Side-chain swaps in a nanobody designed against a DNA methyltransferase

The target is a DNA methyltransferase from Alphaproteobacteria, possibly a single domain of it: MNEPLPSGQYGCILADPPWSFRTYANDNVAPARGKQPYAVMSLDDIKALPVADVAAKDCLLFMWTVSHLQAAAFDVAAAWGFQPVSVALVWDKGRMGMGYWTRQEVEICHLFKRGRPKRKSKGVRQLIRAPRREHSRKPDEQYARIEALVDGPYLELFARQAWPGWSAWGNETGKYVAAISAAANDNQDMLGRVAA

The starting binder is a nanobody, numbered sequentially along its chain: QVQLVESGGGLVQAGGSLRLSCAASGITRGIFAMGWYRQAPGKERELVAGIFTGSGSTYYADSVKGRFTISRDNAKNTVYLQMNSLKPEDTAVYYCAALSLARPNGPYWGQGTQVTVSS

Folding the sequences together gives this model.
Amino acid sequence: MNEPLPSGQYGCILADPPWSFRTYANDNVAPARGKQPYAVMSLDDIKALPVADVAAKDCLLFMWTVSHLQAAAFDVAAAWGFQPVSVALVWDKGRMGMGYWTRQEVEICHLFKRGRPKRKSKGVRQLIRAPRREHSRKPDEQYARIEALVDGPYLELFARQAWPGWSAWGNETGKYVAAISAAANDNQDMLGRVAA
Amino acid sequence: QVQLVESGGGLVQAGGSLRLSCAASGITRGIFAMGWYRQAPGKERELVAGIFTGSGSTYYADSVKGRFTISRDNAKNTVYLQMNSLKPEDTAVYYCAALSLARPNGPYWGQGTQVTVSS
Repeated sequence: MNEPLPSGQYGCILADPPWSFRTYANDNVAPARGKQPYAVMSLDDIKALPVADVAAKDCLLFMWTVSHLQAAAFDVAAAWGFQPVSVALVWDKGRMGMGYWTRQEVEICHLFKRGRPKRKSKGVRQLIRAPRREHSRKPDEQYARIEALVDGPYLELFARQAWPGWSAWGNETGKYVAAISAAANDNQDMLGRVAA
Repeated sequence: QVQLVESGGGLVQAGGSLRLSCAASGITRGIFAMGWYRQAPGKERELVAGIFTGSGSTYYADSVKGRFTISRDNAKNTVYLQMNSLKPEDTAVYYCAALSLARPNGPYWGQGTQVTVSS
């Protein structure tokens, strides 16, 4: 049941922002018929999300990023009121992908904090080995790792699926954000093609 | 919970103007975007205009650009749609929508307000 948030305060937030921003988008890429872009929020739109309003005083933030936009991820976390801690998860995809200069084999999830959140376990490991999934979804093992590390309530931003015990923003709201943006940007295909 | 109350609809002659209002109340923290959709009989609901509450970035459907303006009163959690140079094809039920970080299943919707543009 979608219970009203208790005080509306989350102890843990997981985010996978659409890192294909218009300020970094290739110039005049026309939308392909079979590749309708999801709404591409500008970097400023993402930074202005009221994450601090729903985060508890003590909160962990797990943020997936892409290799060429690491600085942007830190700027977003700072705008949301979080400070960097470490690399929480490294997803080894088992195959060489596309990339900038080098071929990507991993994706990185950074850890940020607000206040003094308590760690539940000292034994949560960083490396996840799992094959790629459809629709840019991250490996399901992330949820078990995060839940072992920190208490909730749990919020996922830019979610691509529902997960038991998590409030999720992005699956249905992503459709409505995409409808707001009339500009053709391809955040789901940002490095899925051969780099030019 | 968030409640959205639209007002300002009605009957107007082609070329005329209307201003729609949508007030959000209840637990409004976490709202990051508000906007207007419309649905004519037999057609799908379509986005008309939207605004991101933090950045102020706005978006408009091509069919309304230059004629409609969305704006927001942050102090009152209220958005407005100024509709100028109205055409018969603008006739529809107009729905306010709000997107919130706290709602996993899509936007909050208002109950709608009828706009009818006569020839």

All structures and binding changes described here were computed rather than measured, and reflect how favorably each predicted interface was rated.

The first design carried R29L in the binder's CDR1, where Arg29 had hydrogen-bonded to the backbone of target Ser7 and Asp53. Predicted affinity fell sharply, and the starting sequence remained the running best. The variant could not be placed reliably on the target. Leucine has neither the reach of arginine nor its hydrogen-bond donors, so the swap probably removed a polar anchor.

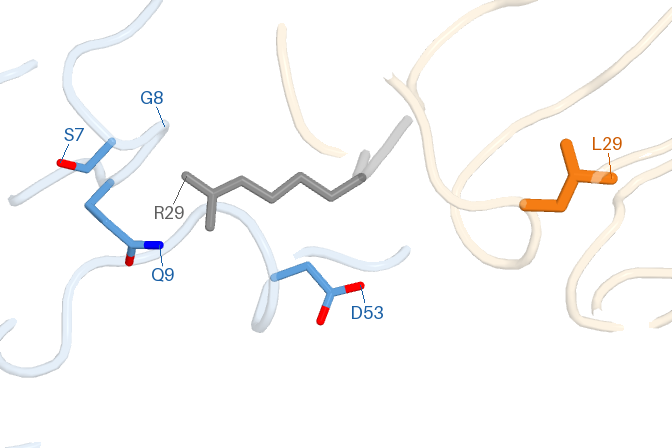
R29L laid onto the earlier pose near target Ser7 and Asp53, with the old side chain in gray, the new one in orange and target residues in blue. These views use one predicted model apiece and draw its polar contacts as dashes; the discussion ignores those that don't recur across predictions.

Next came L101W in CDR3. The binder's Leu101 had nestled among target Pro50, Val51, Val54 and Trp169. This swap brought a large fall in predicted affinity and was discarded. No dependable binding mode emerged. Tryptophan suits nonpolar surroundings in general, but its broad, rigid rings may not have fitted the space that leucine occupied.

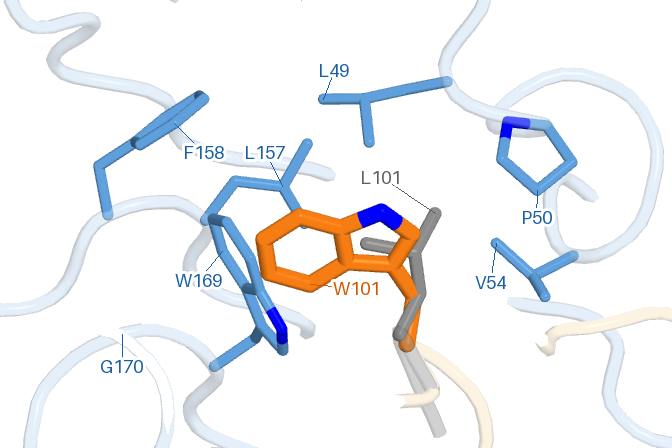
L101W superimposed on the earlier pose, among target Pro50, Val54, Leu157 and Trp169.

The swap F32V changed a CDR1 residue whose ring had lain against target Leu49, Pro50, Trp169 and Val177. Predicted affinity fell, leaving the running best unchanged. The variant's position on the target was uncertain, so no new contacts could be assigned. Valine is also hydrophobic, but it probably could not span the surface that a flat aromatic ring had covered.

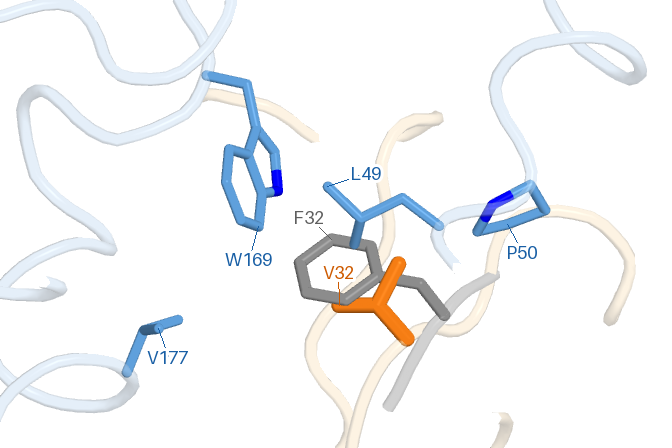
F32V with target Leu49, Pro50, Trp169 and Val177.

In CDR2, S57D replaced a serine that had hydrogen-bonded to target Asp45. The design was dropped after a steep fall in predicted affinity. It had no well-defined placement, but the chemistry suggests a cause. A serine hydroxyl can donate a hydrogen bond to a carboxylate, whereas an ionized aspartate cannot, and it would put one negative charge beside another.

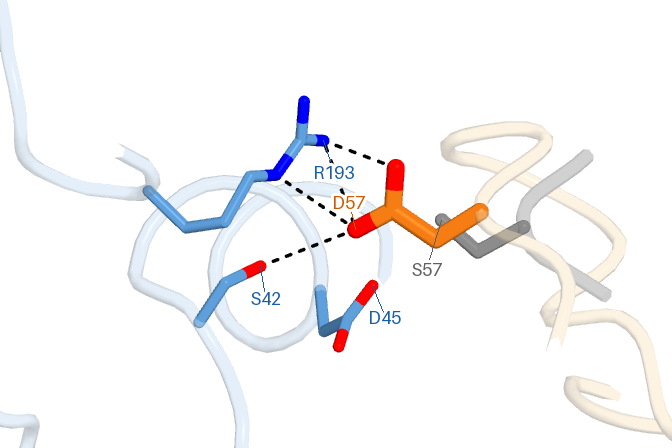
S57D near target Ser42, Asp45 and Arg193.

Another design tried F32I, at the phenylalanine that contacted target Leu49, Pro50, Trp169 and Val177. Predicted affinity fell a long way, and Phe32 stayed. The modelled complex was again unreliable. Isoleucine is larger than valine yet fared no better, so adding back a little nonpolar bulk was no remedy. Both residues branch close to the backbone and lack a ring, which suggests that the shape of phenylalanine mattered.

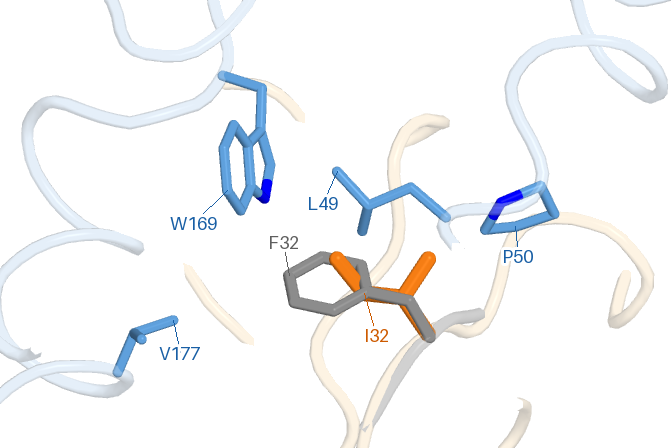
F32I overlaid on the earlier pose, beside target Leu49, Pro50, Trp169 and Val177.

The following design combined G54F in CDR2 with P104L in CDR3. The binder's Gly54 had only grazed target Ala48, and Pro104 had made similarly light contact with target Ala168. Together the swaps caused a large fall in predicted affinity, and neither was kept. There was no trustworthy structure from which to divide the blame. Glycine allows unusual backbone angles and proline restricts them, so either replacement could have disturbed its loop.

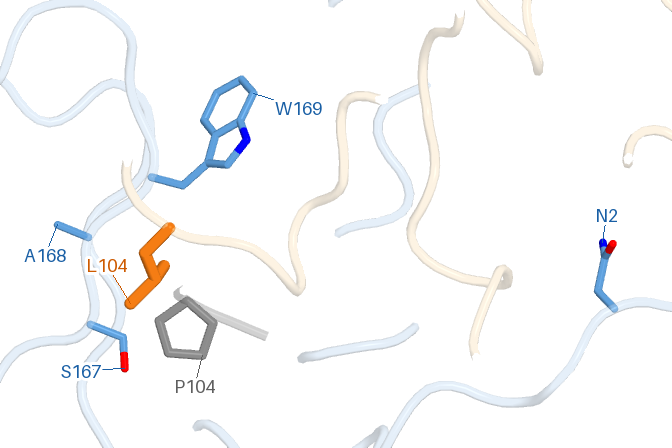
The P104L swap with target Ser167, Ala168 and Trp169.

With A102L, the change fell on a CDR3 alanine that had no consistent contact with the target. Predicted affinity rose, and this design became the running best. The new Leu102 rested against target Gly8 and Val54. Since Val54 already contacted the binder's Leu101, the longer side chain probably extended an existing nonpolar patch, covering surface that alanine was too short to reach.

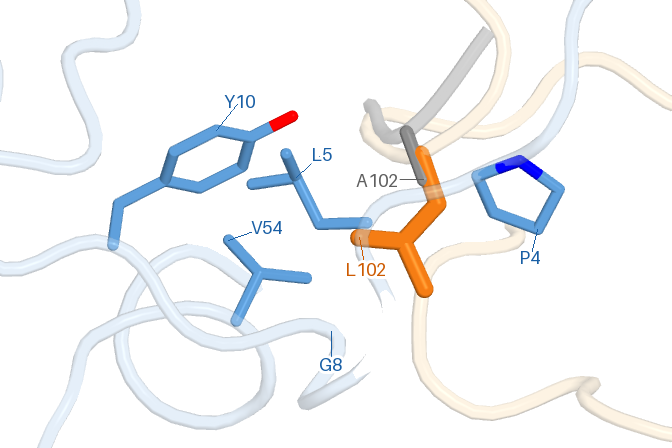
A102L alongside target Gly8, Tyr10 and Val54.

On that background, A33G in CDR1 was paired with R103N in CDR3. Ala33 had brushed target Ile180, and Arg103 had been in marginal contact with target Thr173. The pair produced a rise in predicted affinity, so both joined Leu102 in the running best. Gly33 still only skimmed Ile180, and Asn103 had no regular partner. However, the binder shifted on the target, and its Leu99 gained a contact with Ile180. The benefit may have come from this reseating, although this design alone could not show which swap was responsible.

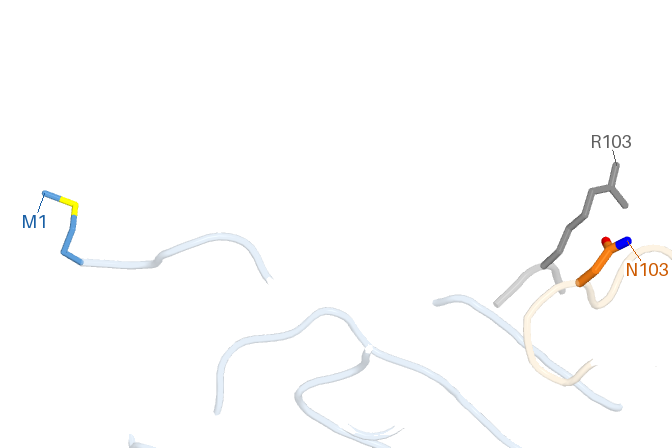
The R103N swap, shown with target Met1.

The next design made the reversal G33A while retaining Asn103. Gly33 had been at the very edge of contact with target Ile180. Predicted affinity fell, so glycine was kept. The restored alanine touched Ile180 just as lightly, and the binder moved again. This comparison isolated position 33 and favored glycine there, at least alongside Asn103. The direct contacts did not explain the preference, though the extra methyl group might have altered how the neighboring loops settled.

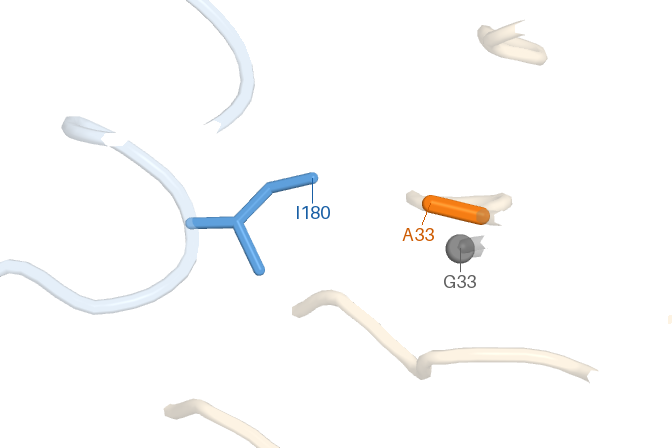
G33A next to target Ile180.

I31L and L99R were then tried together. In CDR1, Ile31 had made only glancing contact with target Pro50, while in CDR3, Leu99 had pressed against target Tyr176, Val177 and Ile180. A steep fall in predicted affinity left the running best as it was. The variant found no convincing position on the target. Placing a charged arginine among nonpolar side chains is a plausible cause, because burying a charge without a partner is costly, but a contribution from I31L could not be excluded.

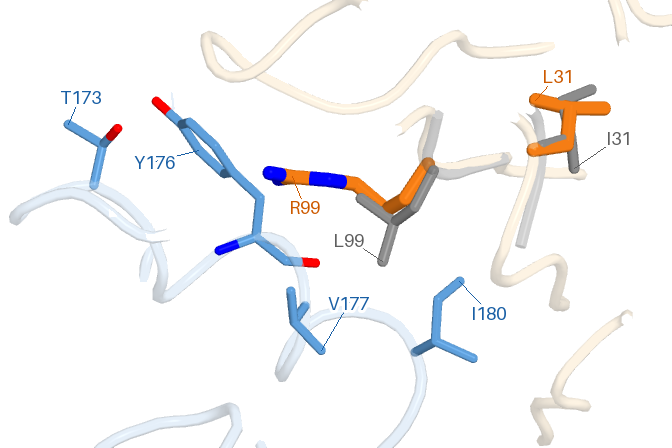
L99R and I31L laid onto the earlier pose, with target Tyr176, Val177 and Ile180.

Another pair was Y59W in CDR2 and L101F in CDR3. Tyr59 had been lightly touching target Ile180 and Ala182, and Leu101 still sat among target Pro50, Val51, Val54 and Trp169. Predicted affinity fell heavily, and both swaps were set aside. Trp59 only grazed Ile180. Phe101 kept the leucine's partners, added target Leu49 and Leu157, and formed a backbone hydrogen bond with target Tyr10. Meanwhile the binder shifted, and its Leu99 lost contact with Ile180. The larger ring may have gained local contacts at the expense of the overall fit, which would agree with the L101W result, but the effect of Y59W was not separated.

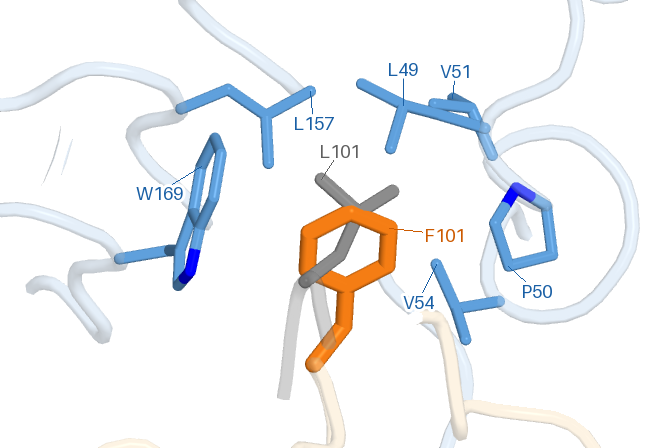
L101F surrounded by target Leu49, Pro50, Val51, Val54, Leu157 and Trp169.

The single swap G106S altered a CDR3 glycine that had no lasting contact with the target. This time predicted affinity rose, and Ser106 was carried into the running best with Gly33, Leu102 and Asn103. The serine had no steady target partner either, but the binding position changed. The binder's Leu101 gained a backbone hydrogen bond with target Tyr10, and Pro104 settled against target Ser167 and Trp169. In exchange, Leu99 left Ile180 and Leu101 left Trp169. Serine is less flexible than glycine, so it may have acted indirectly by favoring a loop shape that presented its neighbors better.

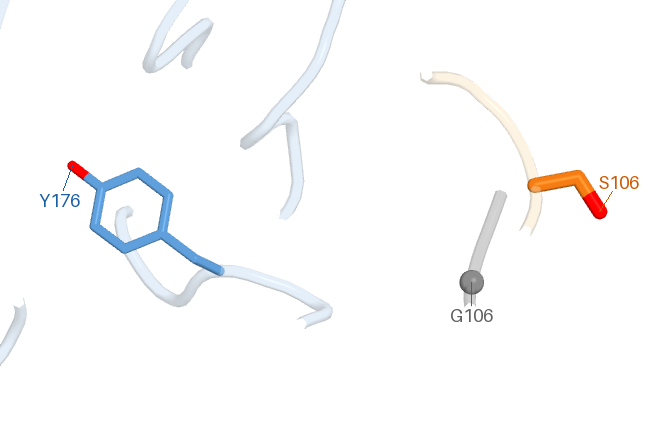
G106S in the vicinity of target Tyr176.

R29M and Y59H came next, in one design. By this stage Arg29 lay against target Asp53 and hydrogen-bonded to its backbone, while Tyr59 leaned on target Ile180. The result was a large fall in predicted affinity, and neither swap was adopted. The complex could not be modelled with confidence. Methionine, like the leucine tried earlier, cannot supply arginine's charge or hydrogen bonds. The smaller, more polar histidine may also have covered Ile180 less well, so either swap could have contributed.

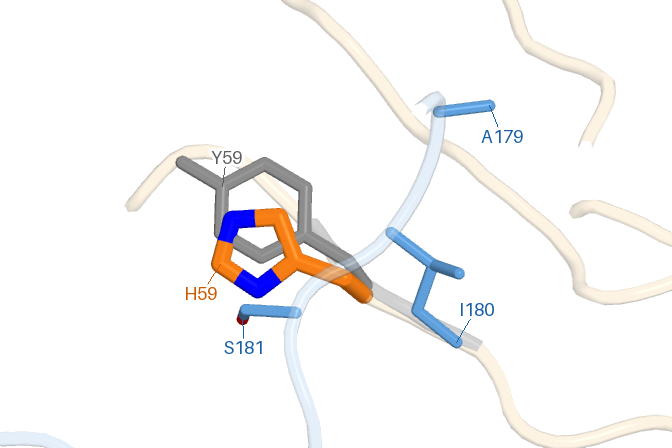
Y59H superimposed on the earlier pose, near target Ala179, Ile180 and Ser181.

The adjacent CDR3 leucines were changed together in L101A and L102H. Leu101 had contacted target Pro50, Val51 and Val54 and made its backbone hydrogen bond with Tyr10, and Leu102 had covered target Gly8 and Val54. Predicted affinity fell sharply, so both leucines stayed. No reliable arrangement of the two proteins was found. Shortening one side chain and making the other polar probably stripped much of the nonpolar cover from Val54 and its surroundings, though the individual costs remained unknown.

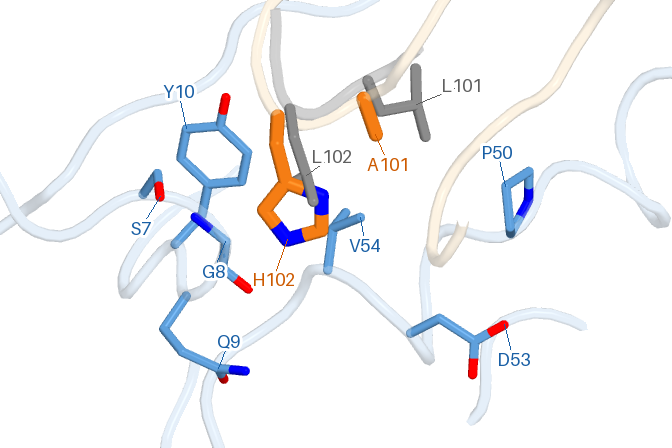
L101A and L102H overlaid on the earlier pose, with target Gly8, Tyr10, Pro50 and Val54.

The swap P104M replaced the CDR3 proline, which by then rested on target Ser167, Ala168 and Trp169. It was rejected after a large fall in predicted affinity. In a shifted complex, Met104 contacted target Leu155, Ala168 and Trp169 and made backbone hydrogen bonds with Gly170 and Thr173, while the binder's Phe52 gained a contact with target Val177. These additions did not account for the outcome. One possibility, also consistent with the design containing P104L, is that the proline ring held CDR3 in a useful shape.

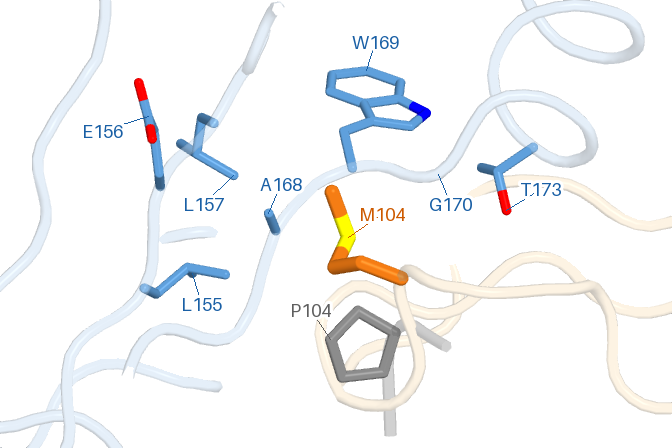
P104M with target Leu155, Ala168, Trp169, Gly170 and Thr173.

In CDR2, G54Y was tested by itself, at the glycine that just reached target Ala48. Predicted affinity fell substantially, and the running best kept Gly54. The tyrosine lay against target Pro50, and the binder changed position. An aromatic ring on a proline is often a favorable contact, but here it may have come at the cost of crowding the interface or straining a turn suited to glycine. The earlier design containing G54F fitted the same interpretation.

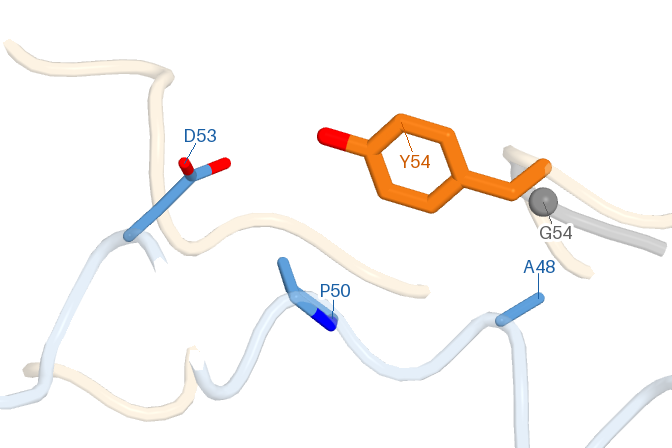
G54Y beside target Ala48, Pro50 and Asp53.

The swap I31E changed the CDR1 isoleucine that sat on the fringe of target Pro50. Predicted affinity fell steeply, and the design was not carried forward. Its placement was too uncertain to reveal contacts, and the loss of so light a touch hardly explained the result. Glutamate may have been unwelcome beside a nonpolar patch flanked by target Asp45 and Asp53, or isoleucine may have supported the shape of CDR1.

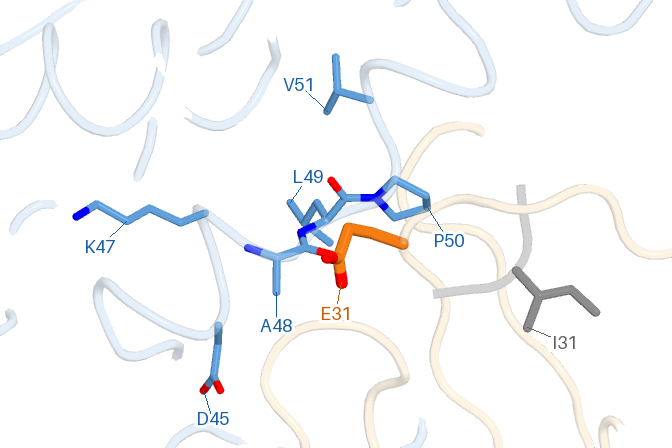
I31E laid onto the earlier pose, near target Asp45, Ala48, Leu49 and Pro50.

The best design overall carried A33G, A102L, R103N and G106S. Its predicted affinity was far above that of the starting nanobody, although its modelled interface was only moderately certain.

Its sequence was: QVQLVESGGGLVQAGGSLRLSCAASGITRGIFGMGWYRQAPGKERELVAGIFTGSGSTYYADSVKGRFTISRDNAKNTVYLQMNSLKPEDTAVYYCAALSLLNPNSPYWGQGTQVTVSS

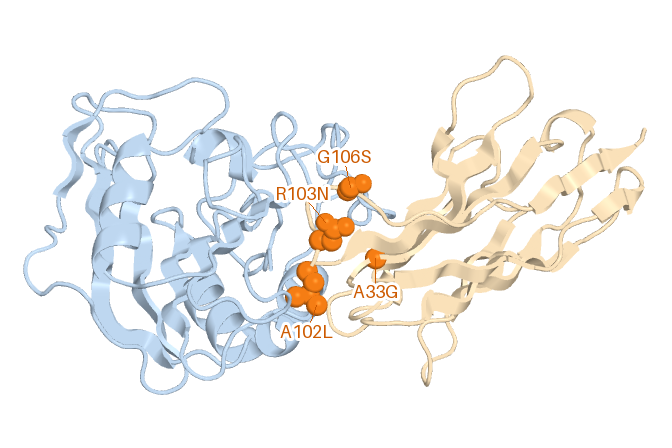
The whole final complex, with the target in pale blue, the binder in pale orange and the side chains that differ from the start as orange spheres.

For this target, the predictions favor a closely fitted nonpolar core. On the binder, that means an aromatic Phe32 against target Leu49, Pro50 and Trp169, and leucines at 101 and 102 covering the patch around target Val54. Leu99 against target Val177 and Ala178, and Phe52 and Tyr59 on target Ile180, extend the modelled surface, though none was tested alone. The favored polar anchors are Arg29, bonding to the backbone of target Asp53, and a small hydrogen-bond donor at 57, which joins Ser55 in engaging target Asp45. The predictions also favor Pro104 against target Ser167 through Trp169, along with Gly33, Gly54 and Ser106, which probably act through loop shape or fit. Asn103 was retained without a separate test.

The predictions argue against negative charge at binder positions 31 and 57, nonpolar replacements for Arg29, branched aliphatic residues at 32, large rings at 54 or 101, and replacing Pro104. Added bulk was favored at 102, where a short side chain had left nearby nonpolar surface uncovered, but elsewhere extra contacts were no guarantee of higher predicted affinity.